# Side-chain swaps in a minibinder against an Hsp90 ATPase activator homologue

The target is an Actinomycetes protein annotated as Activator of Hsp90 ATPase homologue 1/2-like C-terminal domain-containing protein.

Target sequence: MTTTPSGFFQRRAEGPAVSFQRTFRAPAADVWDAITESDRLARWIGYWTGDPADGHVQFTMNAEGDENMTPARYDIRRCEPPTVLQVHTTDDFGTWDLIAELTEVEGVTTLTLSQIIDDVATIENTGPGWEYYLDRLVAAATGADPELIDFDDYYPAQQAYYLGIQQEVVDAG

Starting binder: GIREALEELLEASQRRDKEAVIAALERLVEELREERNEELLEIFEHIRDIRAYDPNFLAYQVRRGMKIYDEQ

Predicted structure:
């Protein structure tokens, strides 16, 4: 099965980003629940535990069935339901700074997911990763089976596209 | 061997231990070269060379490498 990458470079106030868009014929609140409720999130990428009122959660990716992964702490930097969520994590391996934005026009909600780029070398791997997970989100939201989506159709197949995006980020710097 | 090096790399990735990841990855690449396993070398030598480690993707890549190795 072939997949078509669509991530793009976007210069943001927060820094250079690689951004991805998906659309849903649903209210923003419904899409918001799919990306913020732990049991909904678990249908396409992973689940969180803890209490968001503490300003952070523990996040475990579950799409690959690896029950032995140590959870990662994600700090909640912005949470403006149903339109903006920004989460942040950092550790010895690097930083993930992610912004999810929802815009609803005439019954269609557009999700824009932006990863603020810290290390350009990660783009060739994280680009195909987000294409994969966002396609799983769309499948979950439309009654298709996310488990039929195979990461082997995304990587290394999309690597060349995301090396191109990496070059755009480098050239803009 | 190679299978043991893959398992060590997986465990290091799972516990988010950067020094253990670096050490296990260097060992894995060296063993792949010694055994002339070009398919796995192409994967893991590239990962080592870019030095961009996301533990979640690394664990995925190691499990993929184990599947490839077991099917050889």
């Amino acid at each position: 099965m072939t997949t078509t990458p669509s991530g793009f470079f976007q210069r943001r106030a927060e820094g250079p980003a690689v951004s991805f868009q998906r659309t849903f014929r649903a209210p923003a609140a419904d899409v918001w629940d799919a990306i913020t409720e732990s049991d909904r999130l678990a249908r396409w990428i992973g689940y969180w535990t803890g209490d968001p009122a503490d300003g952070h959660v523990q996040f475990t990716m579950n799409a690959e069935g690896d029950e032995n992964m140590t959870p990662a702490r994600y700090d909640i930097r912005r949470c403006e339901p149903p339109t903006v969520l920004q989460v942040h994590t950092t550790d010895d391996f690097g930083t993930w700074d992610l912004i999810a934005e929802l815009t609803e026009v005439e019954g269609v909600t557009t999700l824009t997911l932006s990863q603020i780029i810290d290390d350009v070398a990660t783009i060739e791997n994280t680009g195909p990763g987000w294409e994969y997970y966002l396609d799983r989100l769309v499948a979950a939201a439309t009654g298709a089976d996310p488990e039929l989506i195979d990461f082997d159709d995304y990587y290394p197949a999309q690597q060349a596209y995301y090396l191109g995006i990496q070059q755009e980020v480098v050239d803009a710097g | 061997g190679i299978r043991e090096a893959l398992e060590e790399l997986l465990e290091a990735s799972q516990r988010r231990d950067k020094e253990a990841v670096i050490a296990a990855l260097e060992r894995l690449v060296e063993e792949l070269r010694e055994e002339r396993n070009e398919e796995l070398l192409e994967i893991f030598e590239h990962i080592r060379d870019i030095r961009a480690y996301d533990p979640n993707f690394l664990a995925y890549q190691v499990r993929r490498g184990m599947k490839i190795y077991d099917e050889q």

All structures and binding effects here are computed predictions, not experimental measurements.

## Trial 1

What does swapping binder Tyr60 to His do? This helix 4 tyrosine packs against target Phe151 and hydrogen-bonds to Asp152.

Result: The swap is predicted to stabilize the complex, making this the best design so far. His60 keeps Phe151, adds target Glu64 and Tyr132, and hydrogen-bonds to Tyr133, while binder Lys67 pairs with Asp152. The smaller polar ring probably fits this aromatic patch better.

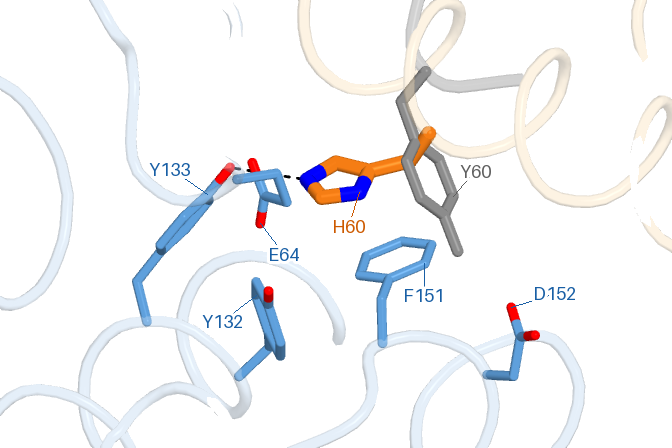
Tyr60 to His near target Tyr132, Tyr133 and Phe151, with the old side chain gray, the new one orange and target residues blue. In every panel, a dashed line is a polar contact in that particular model; the description keeps to bonds found in a majority of the models.

## Trial 2

What about Gln14 to Arg with Arg15 to Lys, in binder helix 1? Gln14 hydrogen-bonds to target Asp66 and Thr70 and lies against Asn68 and Met69; Arg15 only grazes Thr70.

Result: Predicted stability is essentially unchanged, and neither swap is kept. Arg14 loses Asp66 and Asn68 but retains Met69 and the backbone bonds to Thr70, which may matter more. Lys15 stays peripheral.

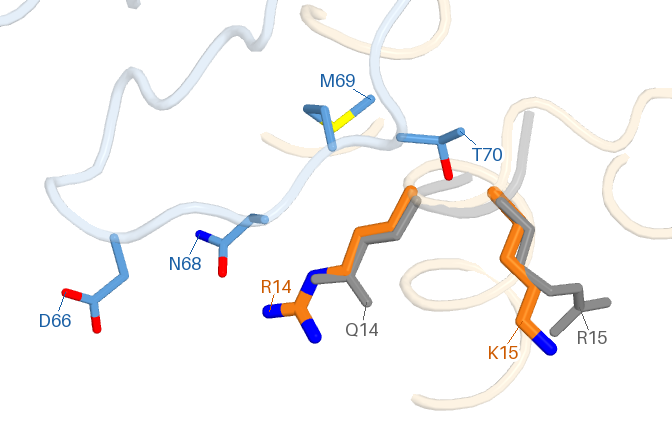
Gln14 to Arg and Arg15 to Lys beside target Asp66, Asn68, Met69 and Thr70.

## Trial 3

How do binder Arg16 to Tyr and His60 to Tyr fare? Arg16, in a loop, forms a salt bridge with target Asp91 and bonds to the Thr70 backbone. His60 occupies the aromatic patch.

Result: The pair is predicted to destabilize the complex greatly and is dropped. No reliable binding arrangement emerges. Tyrosine cannot replace the salt bridge, and position 60 reverts to a less favored residue, so both may contribute.

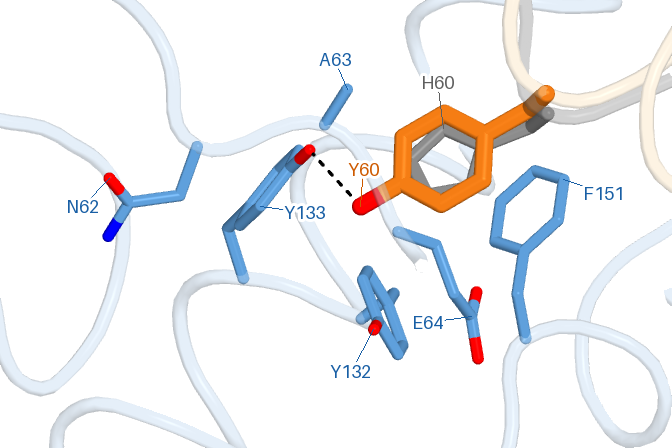
His60 to Tyr near target Glu64, Tyr132, Tyr133 and Phe151.

## Trial 4

What follows from Pro55 to Ala and Arg64 to Glu in binder helix 4? Pro55 rests on target Phe93, and Arg64 on Asp152 and Pro156.

Result: Strong destabilization is predicted, so both are discarded. Ala55 still touches Phe93, but Glu64 puts a negative charge beside Asp152, and binder His60 loses target Tyr132 and Tyr133. Repulsion is a likely cause, though losing proline's rigidity could also matter.

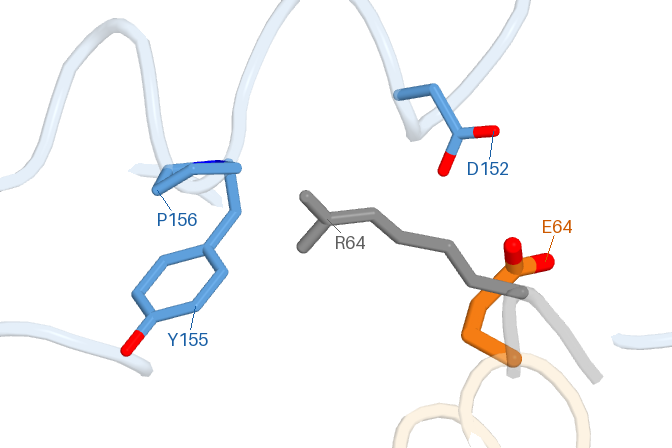
Arg64 to Glu beside target Asp152, Tyr155 and Pro156.

## Trial 5

What if binder His46 goes to Phe and His60 to Asn? His46, in helix 3, hydrogen-bonds to target Glu124 and Gln159, and His60 to Tyr133.

Result: The model predicts a heavily destabilized complex, and the swaps are set aside. The binder's placement becomes uncertain. Phenylalanine cannot make those hydrogen bonds and asparagine has no ring for packing; either could be responsible.

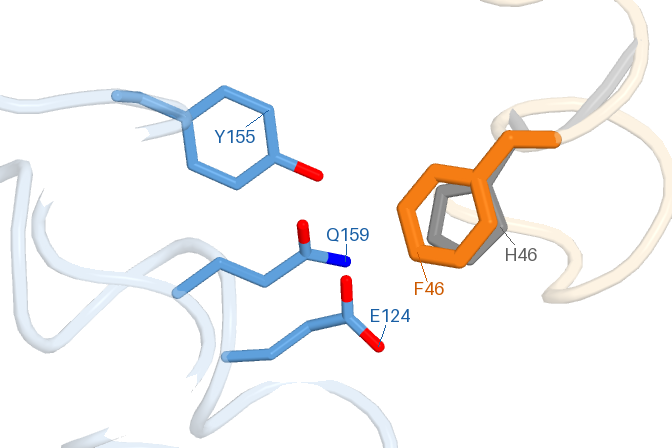
His46 to Phe, overlaid on the earlier design's pose, near target Glu124, Tyr155 and Gln159.

## Trial 6

How does binder Lys18 to Trp compare? This helix 2 lysine contacts target Asp92 and Phe93 and hydrogen-bonds to the Asp92 backbone.

Result: The swap is predicted to leave stability about the same, so Lys18 stays. Trp18 touches only Phe93, while binder Ala52 gains contact with target Ala121, Thr122 and Asn125. These gains may offset the loss of Asp92.

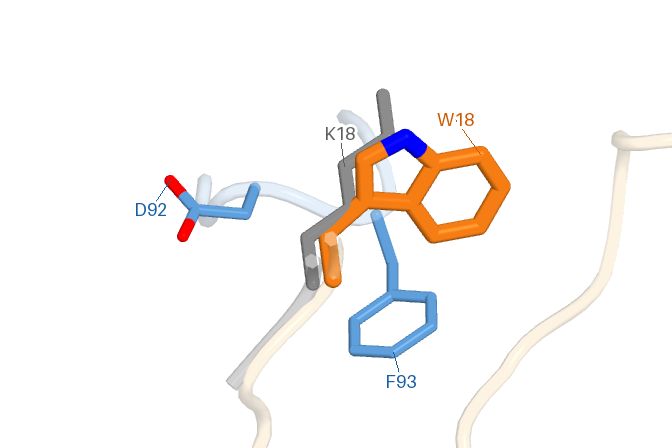
Lys18 to Trp beside target Asp92 and Phe93.

## Trial 7

What comes of binder Gln14 to Phe and Arg63 to Thr? Both engage target Asp66, Gln14 through a hydrogen bond and Arg63, from helix 4, through a salt bridge.

Result: Together they are predicted to destabilize the complex severely and are not retained. The model cannot dock this variant with confidence. Removing both polar partners of this acidic loop may explain it.

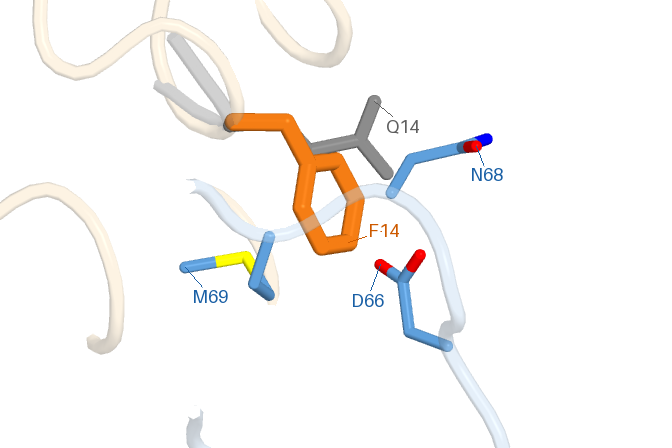
Gln14 to Phe, overlaid on the earlier design's pose, near target Asp66, Asn68 and Met69.

## Trial 8

What about Phe57 to Leu and Gln61 to Tyr in binder helix 4? Phe57 packs against target Asn125, Phe151 and Tyr155, and Gln61 against Tyr155.

Result: A large predicted destabilization rules the pair out. Leu57 touches Asn125 and Thr126, while Tyr61 hydrogen-bonds to Asn125 and covers Phe151 and Tyr155. Binder Arg16 loses its bond to target Thr70, but the local contacts do not explain the drop.

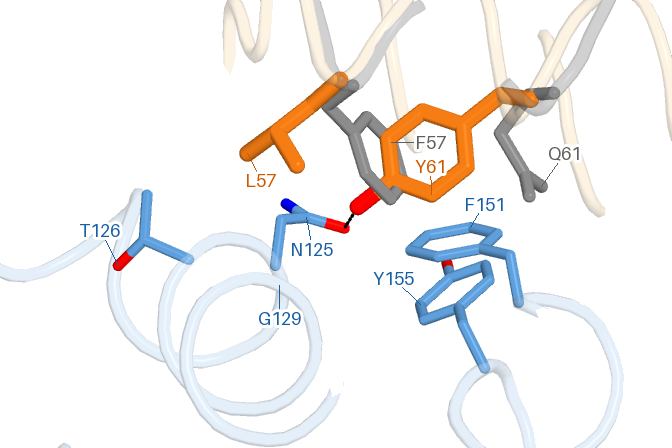
Phe57 to Leu and Gln61 to Tyr near target Asn125, Thr126, Phe151 and Tyr155.

## Trial 9

What do binder Glu42 to Ala and Asn56 to Thr do? Glu42, in helix 3, has no consistent target contact; Asn56, in helix 4, touches target Met61.

Result: This pair is predicted to stabilize the complex and becomes the best design so far. Ala42 remains off the interface, and Thr56 keeps Met61. Along the target loop, binder His60 shifts from Glu64 to Gly65 and Asp66, and Arg63 from Asp66 to the Gly65 backbone. Threonine's methyl group may suit methionine, and removing Glu42 may help against an acidic surface, but neither is tested alone.

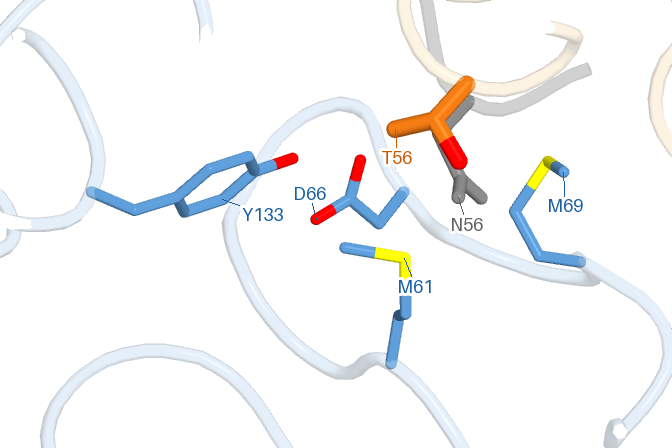
Asn56 to Thr near target Met61, Asp66, Met69 and Tyr133.

## Trial 10

How do binder Tyr53 to Leu and His60 to Tyr compare? Tyr53, in a loop, leans on target Phe93. His60 packs with target Gly65, Tyr132 and Phe151 and hydrogen-bonds to Asp66 and Tyr133.

Result: The prediction is a steep destabilization, so neither is adopted. Leu53 keeps Phe93. Tyr60 holds Phe151 and Tyr133 and gains Glu64, but loses Gly65, Asp66 and Tyr132. Its larger ring may displace the target loop, although leucine could share the blame.

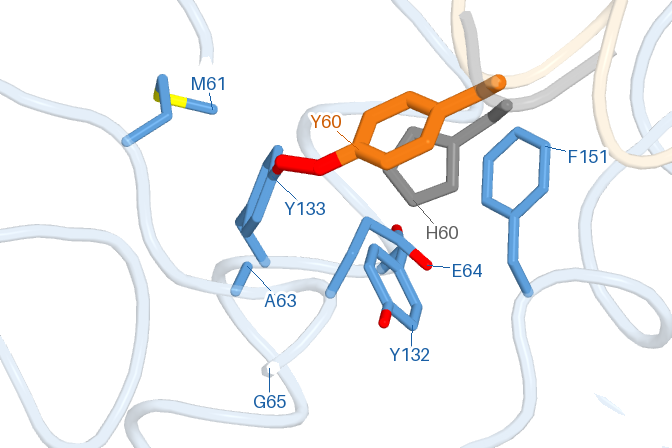
His60 to Tyr among target Glu64, Gly65, Tyr132, Tyr133 and Phe151.

## Trial 11

What does binder Gln14 to Lys do? Gln14 now bonds to the target Glu67 backbone, alongside its contacts with Asn68, Met69 and Thr70.

Result: The complex is predicted to be about as stable as before, and Gln14 remains. Lys14 forms a salt bridge with Glu67 and keeps Met69 and Thr70, but loses Asn68. An exposed charge pair probably adds little.

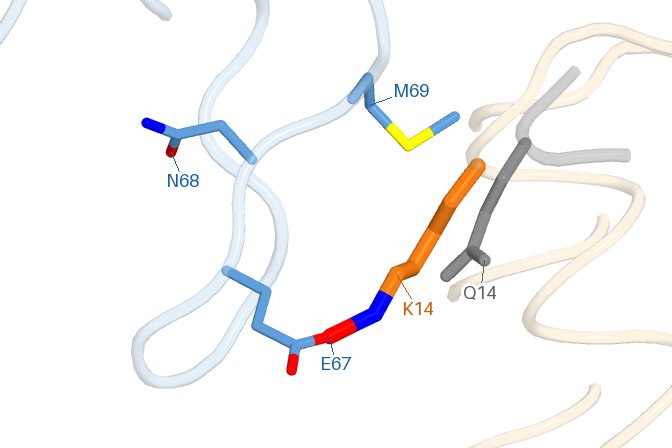
Gln14 to Lys beside target Glu67, Asn68 and Met69.

## Trial 12

What follows from binder Phe57 to Val and Arg64 to His? Phe57 still meets target Asn125, Phe151 and Tyr155, while Arg64 touches Asp152.

Result: The swaps are predicted to stabilize the complex, and both enter the best design so far. Val57 touches only Asn125, whereas His64 hydrogen-bonds to Asp152 and packs against Tyr155. Binder Ile50 and Asp54 gain target Ala121 and Trp96, respectively. Histidine may suit this mixed acidic and aromatic site, but its effect cannot be separated from valine's.

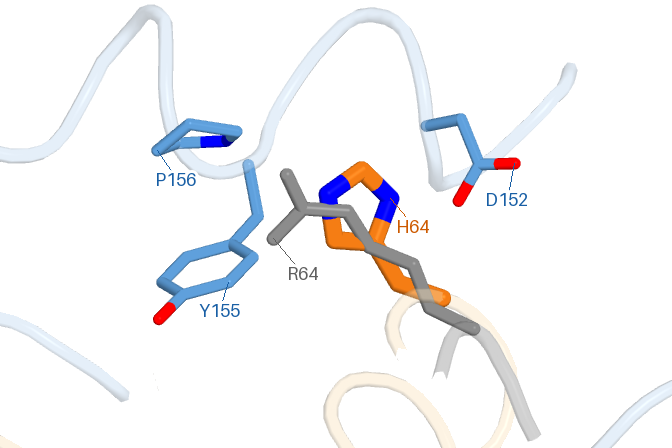
Arg64 to His beside target Asp152, Tyr155 and Pro156.

## Trial 13

What if binder Thr56 goes to Ser and His60 to Tyr? Thr56 rests against target Met61 and Tyr133, and His60 hydrogen-bonds to that same tyrosine.

Result: Predicted to destabilize the complex sharply, both swaps are left behind. No dependable docking is found. Losing a methyl group and enlarging the neighboring ring may together spoil the fit around Tyr133.

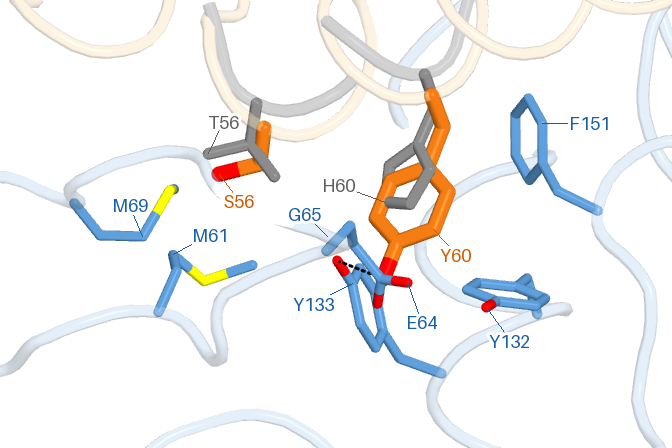
Thr56 to Ser and His60 to Tyr near target Met61, Gly65, Tyr132, Tyr133 and Phe151.

## Trial 14

How do binder Ala52 to Asp and Arg63 to Ile fare? Ala52, in a loop, sits against target Ala121; Arg63 hydrogen-bonds to the target Gly65 backbone.

Result: Major destabilization is predicted, and the pair is dropped. The binder has no clear placement. Asp52 would bring a larger, negative group near target Asp119, and Ile63 cannot make arginine's hydrogen bond, so either may be costly.

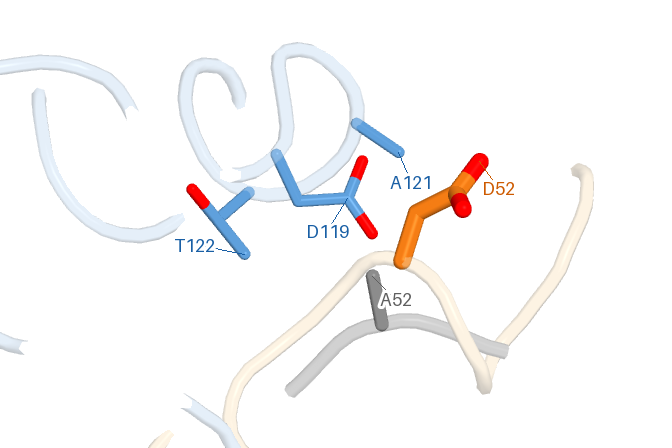
Ala52 to Asp, overlaid on the earlier design's pose, near target Asp119, Ala121 and Thr122.

## Trial 15

What comes of binder Gln14 to Gly and Arg15 to His? Gln14 contacts target Asn68, Met69 and Thr70, while Arg15 just brushes Thr70.

Result: These swaps are predicted to destabilize the complex substantially and are not kept. Gly14 and His15 both make backbone bonds to Thr70, but the packing on Asn68 and Met69 disappears, as does binder Arg16's bond to Thr70. Glycine may also loosen the helix end.

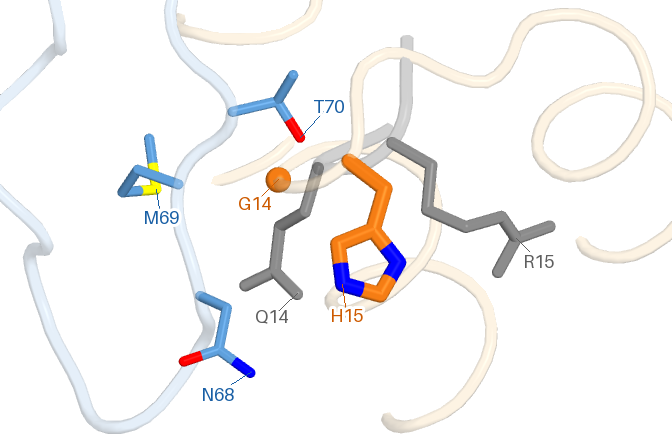
Gln14 to Gly and Arg15 to His beside target Asn68, Met69 and Thr70.

## Trial 16

What does binder Ala52 to Ile do? The alanine's methyl group rests on target Ala121.

Result: This swap alone is predicted to destabilize the complex greatly, so Ala52 stays. Ile52 only skims Ala121, Thr122 and Asn125, while binder Ile50 loses target Ala121 and binder Asp54 loses target Thr126. The branched side chain probably holds the loop away from the target helix.

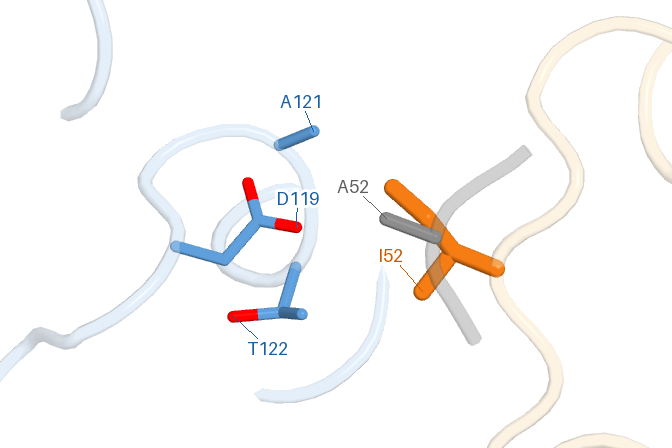
Ala52 to Ile beside target Asp119, Ala121 and Thr122.

## What the predictions favor

The overall best comes from trial 12 and is predicted to form a far more stable complex than the start, with a confidently modelled interface. It carries Glu42 to Ala, Asn56 to Thr, Phe57 to Val, Tyr60 to His and Arg64 to His.

Final binder: GIREALEELLEASQRRDKEAVIAALERLVEELREERNEELLAIFEHIRDIRAYDPTVLAHQVRHGMKIYDEQ

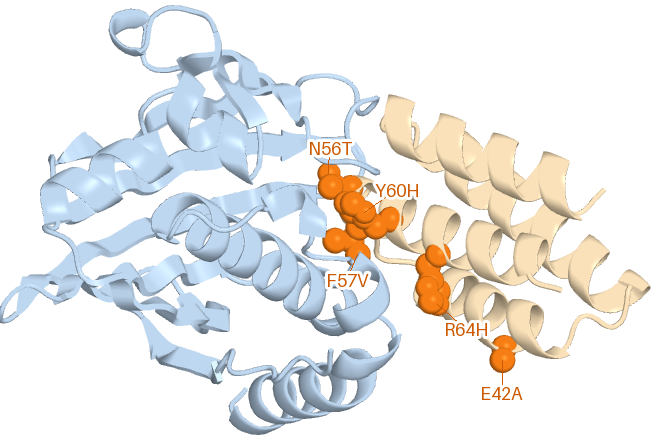
The final complex, with the target pale blue, the binder pale orange and side chains that differ from the start as orange spheres.

Binder helix 4 carries much of the interface. The predictions favor histidine over tyrosine at 60, against target Tyr132, Tyr133 and Phe151. With less certainty, because they arrive in paired swaps, they favor compact Thr56 and Val57, and His64 beside target Asp152 and Tyr155.

Elsewhere, they favor a small side chain at binder position 52 and a long polar one at 14, where Gln, Arg and Lys all preserve backbone bonding to target Thr70. Binder Lys18, Val21, Tyr53 and Pro55 surround target Phe93, and position 18 also accepts tryptophan.

Bulk at binder position 52 is the clearest thing to avoid. Paired swaps also argue against placing acids near target Asp119 or Asp152, and against removing the polar contacts of binder Arg16, His46 and Arg63.